Scientist: The target is a DUF995 domain-containing protein from Ruegeria, possibly a single domain of it. What is its site like, and how does our nanobody meet it?

Target sequence: MFLRVLLVNAAVVTVFTHGIAWADPKPRGAKAADPNRVVELYRGKTQIWKVCGGGLYYGTDGQASAWCRKHKHIVALGTWRVDRNARVCREITWHWPEGESIRSKSDGVVCIEHVVAPDGSIWRSWPDESEWWSMSGDRGLLKGDRFKAQKKRRARKMGLKL

Starting nanobody: QVQLVESGGGLVQAGGSLRLSCAASGYTFRYYVVGWFRQAPGKEREGVAAMFVSSGLTLYADSVKGRFTISRDKGKNTVYLQMDSLKPEDTATYYCAAIPGSRMDSDDYHWGQGTQVTVSS

Structure prediction before any mutation:
């Protein structure tokens, strides 16, 4: 909840308000990113998903796995790759028990585009989106498999291999 | 710019129902996850329901599972939270949030202004 640097004066003490998240247009003069550079941004890292209390791991061997705390028994398994146009594409399938059986549901192929701005920064967007995000200050892609034990436990319970 | 506007809050007696709406101005449902959060006075904001837009997979906090249903109307760019069997402990300000698939994890969710839900005993 909150905003307001403008209130350098006295009223700022309060509380307020909300950060408004802004997406930027594609950087002027942006060019295709180097796929190898993009691989290194993602490989061996976990993208945190605060809305579900979990995240998605981009494995060093091209495997991908995801976990959400909000569902006691859910786990996703799949793959990721970077293509020659520097798209990071992943395809994961969610698994969870329902009664005596295991239910599965694919996310389909999800791709994220990457460009490099004239200042060398890498920016990403969903394909065909007008909204772009700088990857400077890599706060949501954390080194390591951050939910490894949680994912292994759930996968094992369902007879799935991670 | 993407704007989220919640509506449908109000005062309701325990056992009743409300349907919250979140209208997204903008081009499409291109977000990876959309969801509902709530915050009661003196408590931290907590996630209530989420939907993975591509798969349609829905997730719920244990406290609302079976009573609340998240859904969307892709044609109207609108996300709903149907809240049934409401309890006094469901009293809170409810916020919708959208997370673009291209963003890193951050505090920069697109948030609405919130809508108040009050459940009387």
């Amino acid at each position: 909840m909150f905003l307001r640097v403008l209130l350098v004066n006295a009223a700022v003490v309060t509380v307020f308000t909300h950060g408004i998240a802004w997406a930027d247009p594609k950087p002027r003069g942006a060019k295709a990113a180097d796929p190898n550079r993009v691989v290194e941004l993602y490989r061996g890292k976990t993208q945190i998903w605060k809305v579900c209390g979990g995240g998605l791991y981009y494995g060093t061997d091209g495997q991908a796995s995801a976990w959400c705390r909000k569902h006691k028994h859910i786990v996703a398994l799949g793959t990721w790759r970077v293509d020659r146009n520097a798209r990071v594409c992943r395809e994961i399938t969610w698994h969870w028990p329902e009664g005596e059986s295991i239910r599965s549901k694919s996310d389909g192929v999800v791709c994220i585009e990457h460009v490099v701005a004239p200042d060398g920064s890498i920016w990403r967007s969903w394909p065909d989106e007008s909204e772009w995000w700088s990857m400077s200050g890599d706060r949501g892609l954390l080194k390591g498999d951050r939910f490894k034990a949680q994912k292994k436990r759930r996968a094992r319970k369902m007879g799935l291999k991670l | 710019q993407v704007q989220l506007v919640e509506s449908g809050g109000g005062l309701v007696q325990a056992g009743g129902s409300l349907r919250l709406s979140c209208a997204a101005s903008g081009y499409t449902f291109r977000y990876y996850v959309v969801g509902w959060f709530r915050q009661a006075p003196g408590k931290e904001r907590e996630g209530v329901a989420a939907m993975f837009v591509s798969s349609g997979l829905t997730l719920y906090a244990d406290s609302v599972k079976g009573r609340f249903t998240i859904s969307r109307d892709k044609g109207k760019n609108t996300v709903y939270l149907q809240m049934d069997s409401l309890k006094p402990e469901d009293t809170a300000t409810y916020y919708c949030a959208a997370i673009p698939g291209s963003r890193m994890d951050s505090d920069d969710y697109h948030w609405g202004q919130g809508t108040q839900v009050t459940v009387s005993s």

Colleague: The site spans strands and loops rich in tryptophans and charged residues. The nanobody's CDR2 lies against target Trp49, Trp94 and Trp96, while CDR3 reaches target Lys50, Arg124 and Trp133. Numbering is sequential along each chain, without an antibody scheme. All structures and interface effects here are computational predictions, not measurements.

Scientist: Each step edits the template, our best nanobody so far. What about leucine in place of Phe52 and tyrosine in place of Met104?

Colleague: The pair is predicted to diminish binding. Phe52 rests against target Trp49, Cys68 and Trp94, and Met104 against target Arg124 and Leu141. The variant has no reliable pose, but leucine may underfill that aromatic patch.

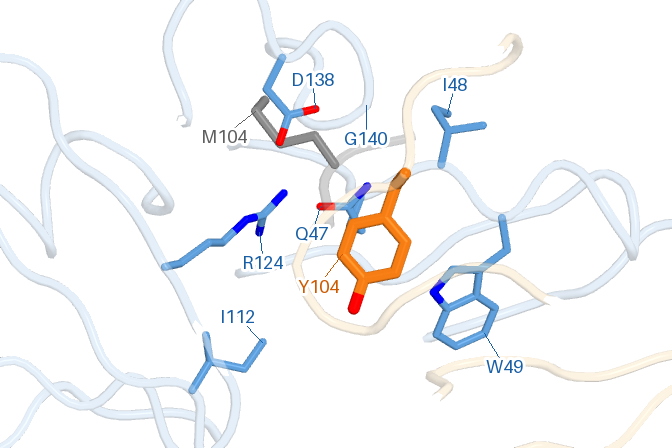
Tyrosine (orange) in place of Met104 (gray), with target residues including Trp49 and Arg124 in blue. In every panel, a dashed line is a polar contact in that particular model; some don't hold up in repeat predictions, and the text doesn't count them.

Scientist: And lysine in place of Arg103, asparagine in place of Asp107 and leucine in place of Tyr109, all in CDR3?

Colleague: These are predicted to be deleterious. In the template, the three respectively touch target Trp133, form a salt bridge with target Lys50 and hydrogen-bond to target Val51's backbone. The new arrangement is uncertain, though asparagine lacks the charge and leucine the hydroxyl.

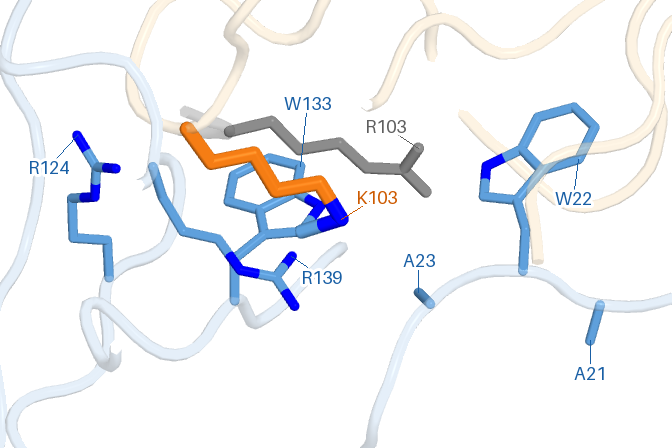
Lysine in place of Arg103, with target Arg124, Trp133 and Arg139.

Scientist: Aspartate in place of Ser54, with valine in place of Pro100?

Colleague: That is predicted to destabilize the complex, and no dependable pose emerges. Ser54 grazes target Asp107, which might repel another carboxylate, while valine removes the rigid ring lying against target Trp133.

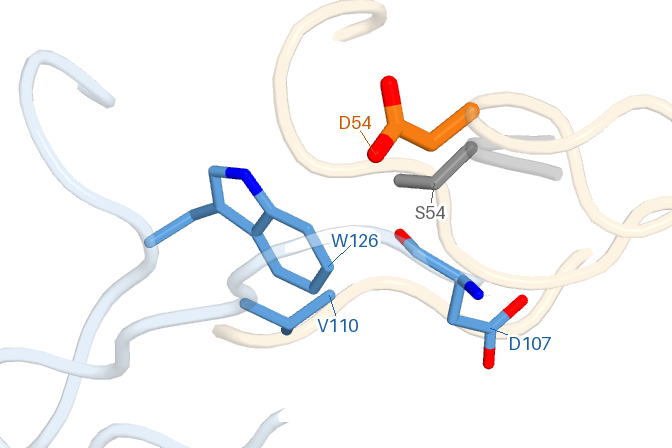
Aspartate in place of Ser54, overlaid on the template's pose, with target Asp107 and Val110.

Scientist: How about asparagine in place of Ser102 and threonine in place of Asp105?

Colleague: Binding is predicted to diminish. Ser102 nestles among target Arg124, Ser125 and Trp133, and Asp105 meets target Gly140. Asparagine could crowd the first spot, but the variant cannot be placed with confidence.

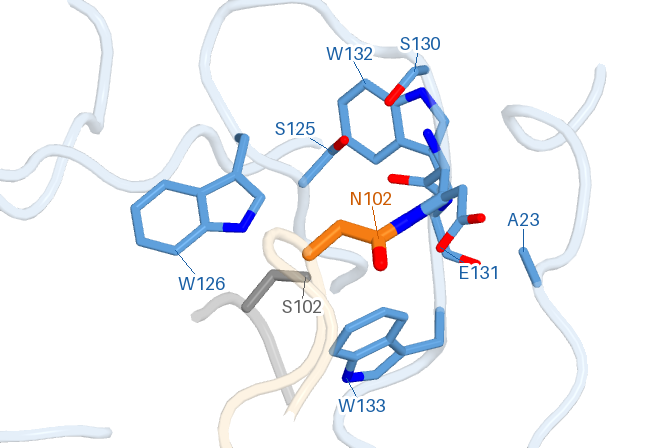
Asparagine in place of Ser102, with target Ser125, Trp126 and Trp133.

Scientist: Take lysine in place of Arg30, arginine in place of Gly101, tyrosine in place of Met104 and tryptophan in place of Tyr109.

Colleague: The set is predicted to be deleterious. Arg30 and Gly101 only brush target Trp126, while the other edits disturb contacts with target Arg124 and Val51. Added bulk in CDR3 may be responsible, though no trustworthy pose shows it.

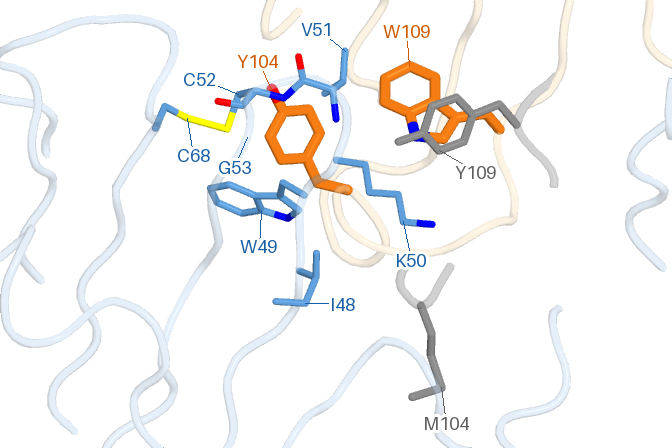
Tyrosine in place of Met104 and tryptophan in place of Tyr109, overlaid on the template's pose, with target Trp49 and Val51.

Scientist: What of asparagine in place of both Tyr31 and Ser54, isoleucine in place of Leu57 and alanine in place of Ser102?

Colleague: Together they are predicted to boost binding greatly, and this becomes the template. Asn54 hydrogen-bonds to the backbone of target Asp107, which serine only grazed. Ile57 keeps the hydrophobic contacts with target Ile74, Trp94 and Trp96, and Ala102 keeps the backbone hydrogen bond to target Arg124. Asn31 just reaches target Trp126. The new bond may help, but no edit is isolated.

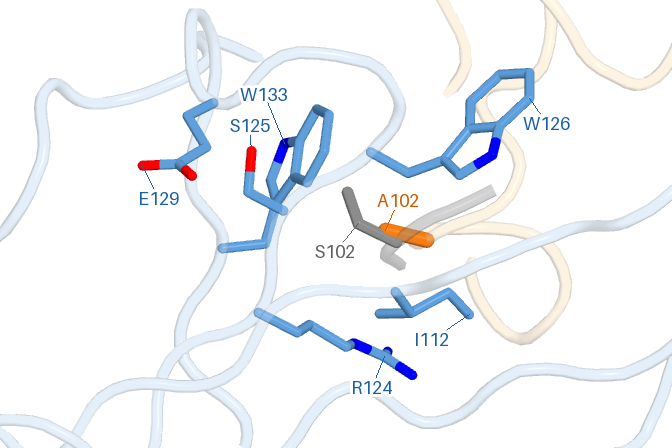
Alanine in place of Ser102, with target Arg124, Ser125 and Trp133.

Scientist: Histidine in place of Tyr32, in CDR1, and isoleucine in place of Gly101?

Colleague: The prediction is a destabilized complex. Tyr32 touches target Trp49, Val110 and Trp126 and hydrogen-bonds to target Asp107, whereas the shorter histidine holds no lasting contact. Ile101 gains target Trp49 and a backbone hydrogen bond to target Gln47, apparently too little to compensate.

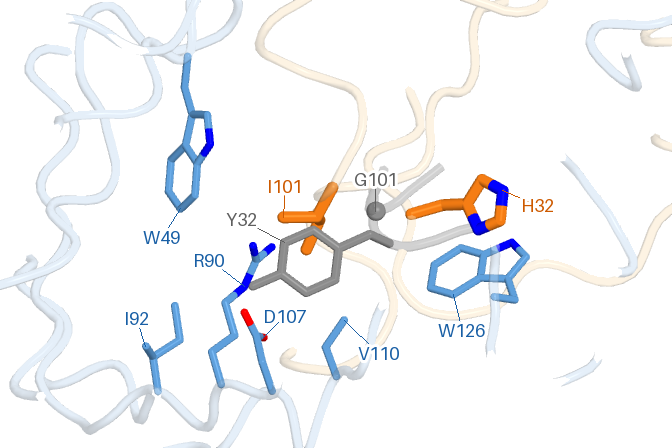
Histidine in place of Tyr32 and isoleucine in place of Gly101, with target Trp49, Asp107 and Trp126.

Scientist: Suppose tryptophan in place of Tyr32, isoleucine in place of Leu59, methionine in place of Pro100 and arginine in place of Asp107.

Colleague: That is predicted to diminish binding sharply, leaving no credible pose. Arginine would turn the salt bridge with target Lys50 into a meeting of like charges. Tyr32's hydroxyl, Leu59's fit against target Cys52 and Lys70, and Pro100's ring are also at stake.

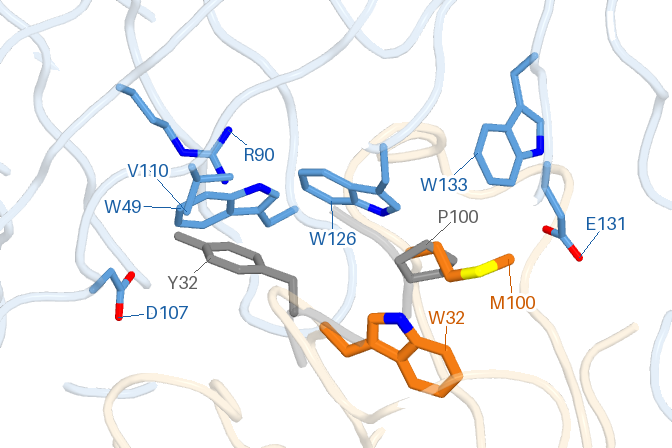
Tryptophan in place of Tyr32 and methionine in place of Pro100, with target Trp126 and Trp133.

Scientist: And tryptophan in place of Phe52, alanine in place of Thr58 and leucine in place of Gly101?

Colleague: These are predicted to stabilize the complex, so they enter the template. Trp52 retains phenylalanine's partners and adds target Val51 and Cys52, plausibly filling the hydrophobic patch better. Leu101 reaches target Val110 and, through its backbone, Gln47. Position 58 skims target His71 either way.

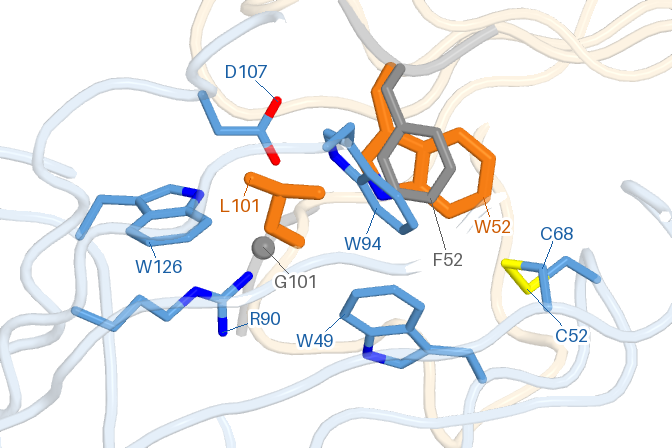
Tryptophan in place of Phe52 and leucine in place of Gly101, with target Trp49, Cys52 and Trp94.

Scientist: Methionine in place of Trp52, with tryptophan in place of Asp107?

Colleague: They are predicted to be strongly deleterious, and the pose is unresolved. Flexible methionine probably cannot replace the broad ring against target Trp49 and Cys68. The nanobody also loses a negative charge near target Lys50, though that contact is faint in this template.

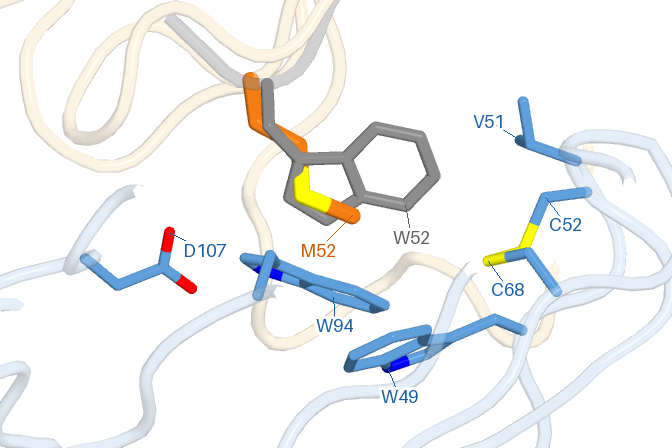
Methionine in place of Trp52, with target Trp49, Val51 and Cys68.

Scientist: What follows from aspartate in place of Leu59, proline in place of Arg103 and asparagine in place of Asp105?

Colleague: The complex is predicted to be greatly destabilized. Asp105 now forms a salt bridge with target Arg124, which asparagine cannot. Aspartate puts charge where leucine meets target Cys52, Lys70 and His71, and proline may distort CDR3 beside target Trp133. Without a firm pose, these remain inferences.

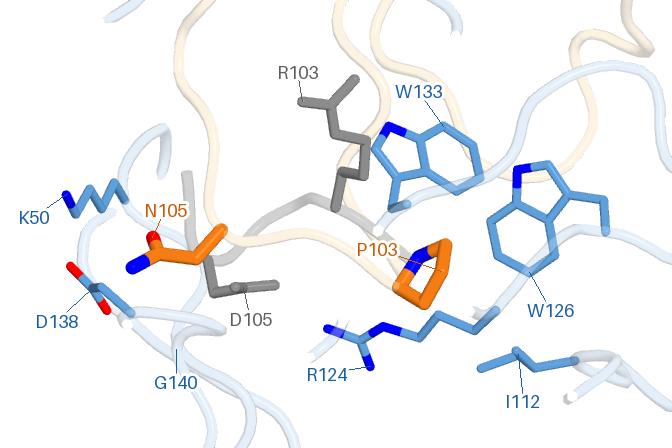
Asparagine in place of Asp105 and proline in place of Arg103, with target Arg124 and Trp133.

Scientist: Leucine in place of Phe29 and phenylalanine in place of Asp108?

Colleague: The pair is predicted to be beneficial and joins the template. Neither original residue holds a steady contact, nor does Leu29, but Phe108 settles against target Val51, a suitably nonpolar partner. Elsewhere, Met104 also reaches that valine, Tyr32 gains hydrogen bonds to target Trp126 and Glu131, and Trp52 loses target Trp94.

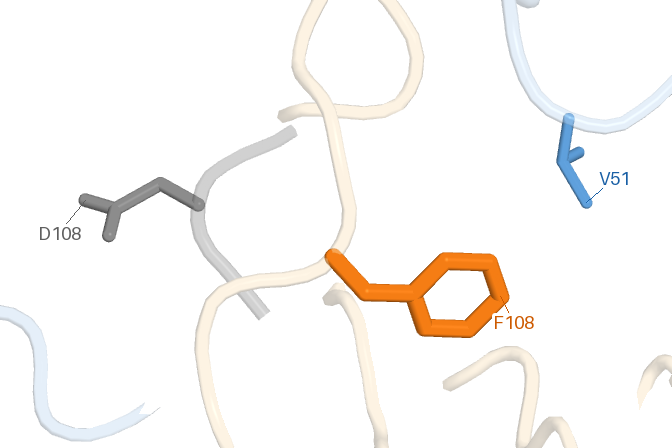
Phenylalanine in place of Asp108, with the earlier binder overlaid on the new pose, beside target Val51.

Scientist: What about restoring tyrosine in place of Asn31 and serine in place of Ala102?

Colleague: Reverting is predicted to diminish binding. Tyr31 keeps target Trp126 but loses Val110. Ser102 keeps its backbone hydrogen bond and adds target Trp126, yet loses Ile112, which may prefer alanine's methyl. This supports the earlier two edits as a pair.

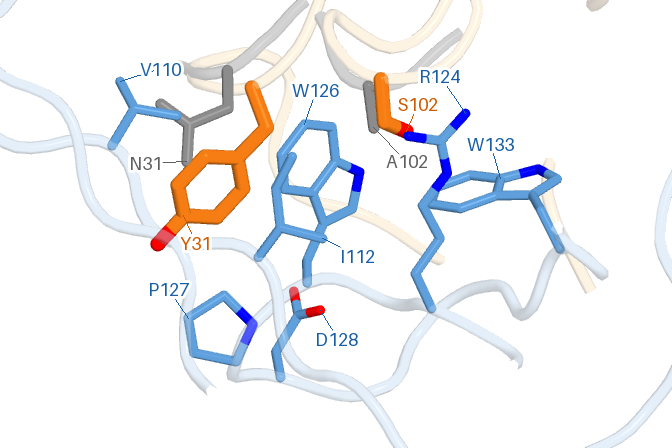
Serine in place of Ala102 and tyrosine in place of Asn31, with target Val110, Ile112 and Trp126.

Scientist: Alanine in place of Pro100 and leucine in place of Tyr109?

Colleague: Binding is predicted to diminish steeply. Proline touches target Trp126 and Trp133, but alanine reaches only the former. Tyr109 now hydrogen-bonds to target Glu131 and Trp133, while leucine makes no stable contact. Both edits thus withdraw from target Trp133, a likely cause.

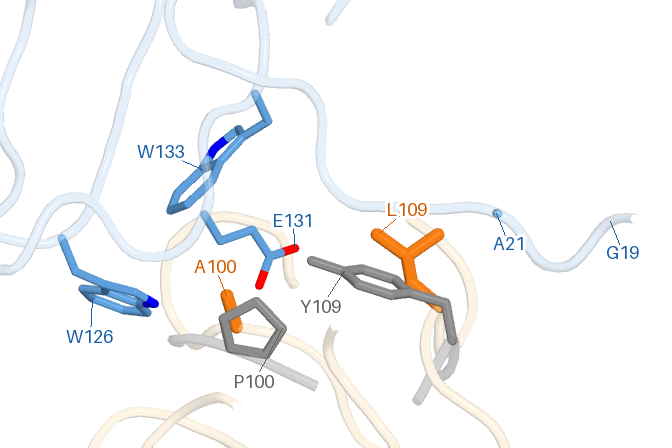
Leucine in place of Tyr109 and alanine in place of Pro100, with target Glu131 and Trp133.

Scientist: And arginine in place of Ala102, glutamate in place of Arg103 and isoleucine in place of Phe108?

Colleague: The trio is predicted to be severely deleterious, with no convincing pose. Glutamate might relieve Arg103's repulsion from target Arg124 and Arg139, but arginine at 102 would bring bulk and positive charge beside target Ile112 and Arg124. Isoleucine also removes the ring against target Val51.

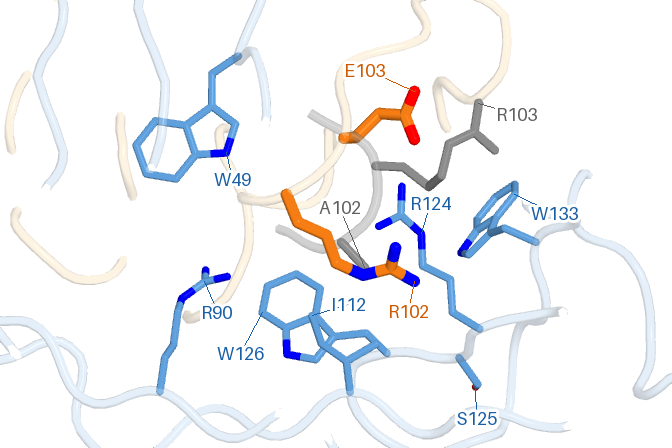
Arginine in place of Ala102 and glutamate in place of Arg103, with target Ile112, Arg124 and Trp133.

Scientist: Which design is best overall?

Colleague: The template that gained Leu29 and Phe108. It is predicted to bind far better than the start, with a confidently modelled interface.

Its sequence: QVQLVESGGGLVQAGGSLRLSCAASGYTLRNYVVGWFRQAPGKEREGVAAMWVNSGIALYADSVKGRFTISRDKGKNTVYLQMDSLKPEDTATYYCAAIPLARMDSDFYHWGQGTQVTVSS

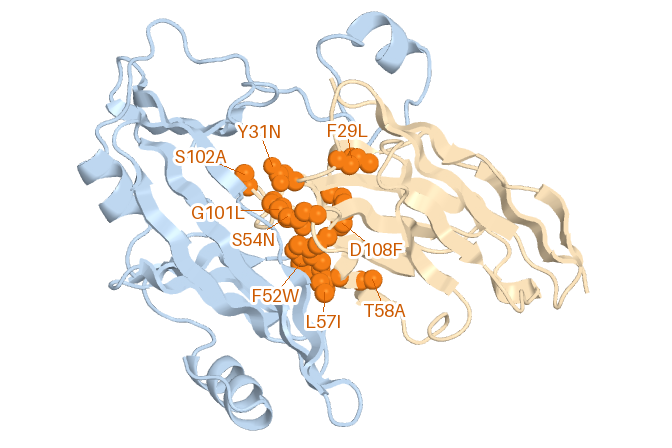
The final complex, with the target pale blue, the binder pale orange and side chains differing from the start as orange spheres.

Scientist: So what does this target want?

Colleague: The predictions favor broad hydrophobic cover of target Trp49, Val51 and Cys68, shared among nanobody Trp52, Met104 and Phe108, with aliphatic residues at 57, 59 and 101. Around target Trp126, Glu131 and Trp133, they favor proline at 100, a small alanine at 102 and hydrogen-bonding tyrosines at 32 and 109. Neutral Asn54 suits target Asp107, and the nanobody's own Asp107 suits target Lys50.

They disfavor shrinking position 52, enlarging 102, replacing that proline or those tyrosines, and removing the negative charges at 105 and 107. Since edits always come in groups, each preference is an inference.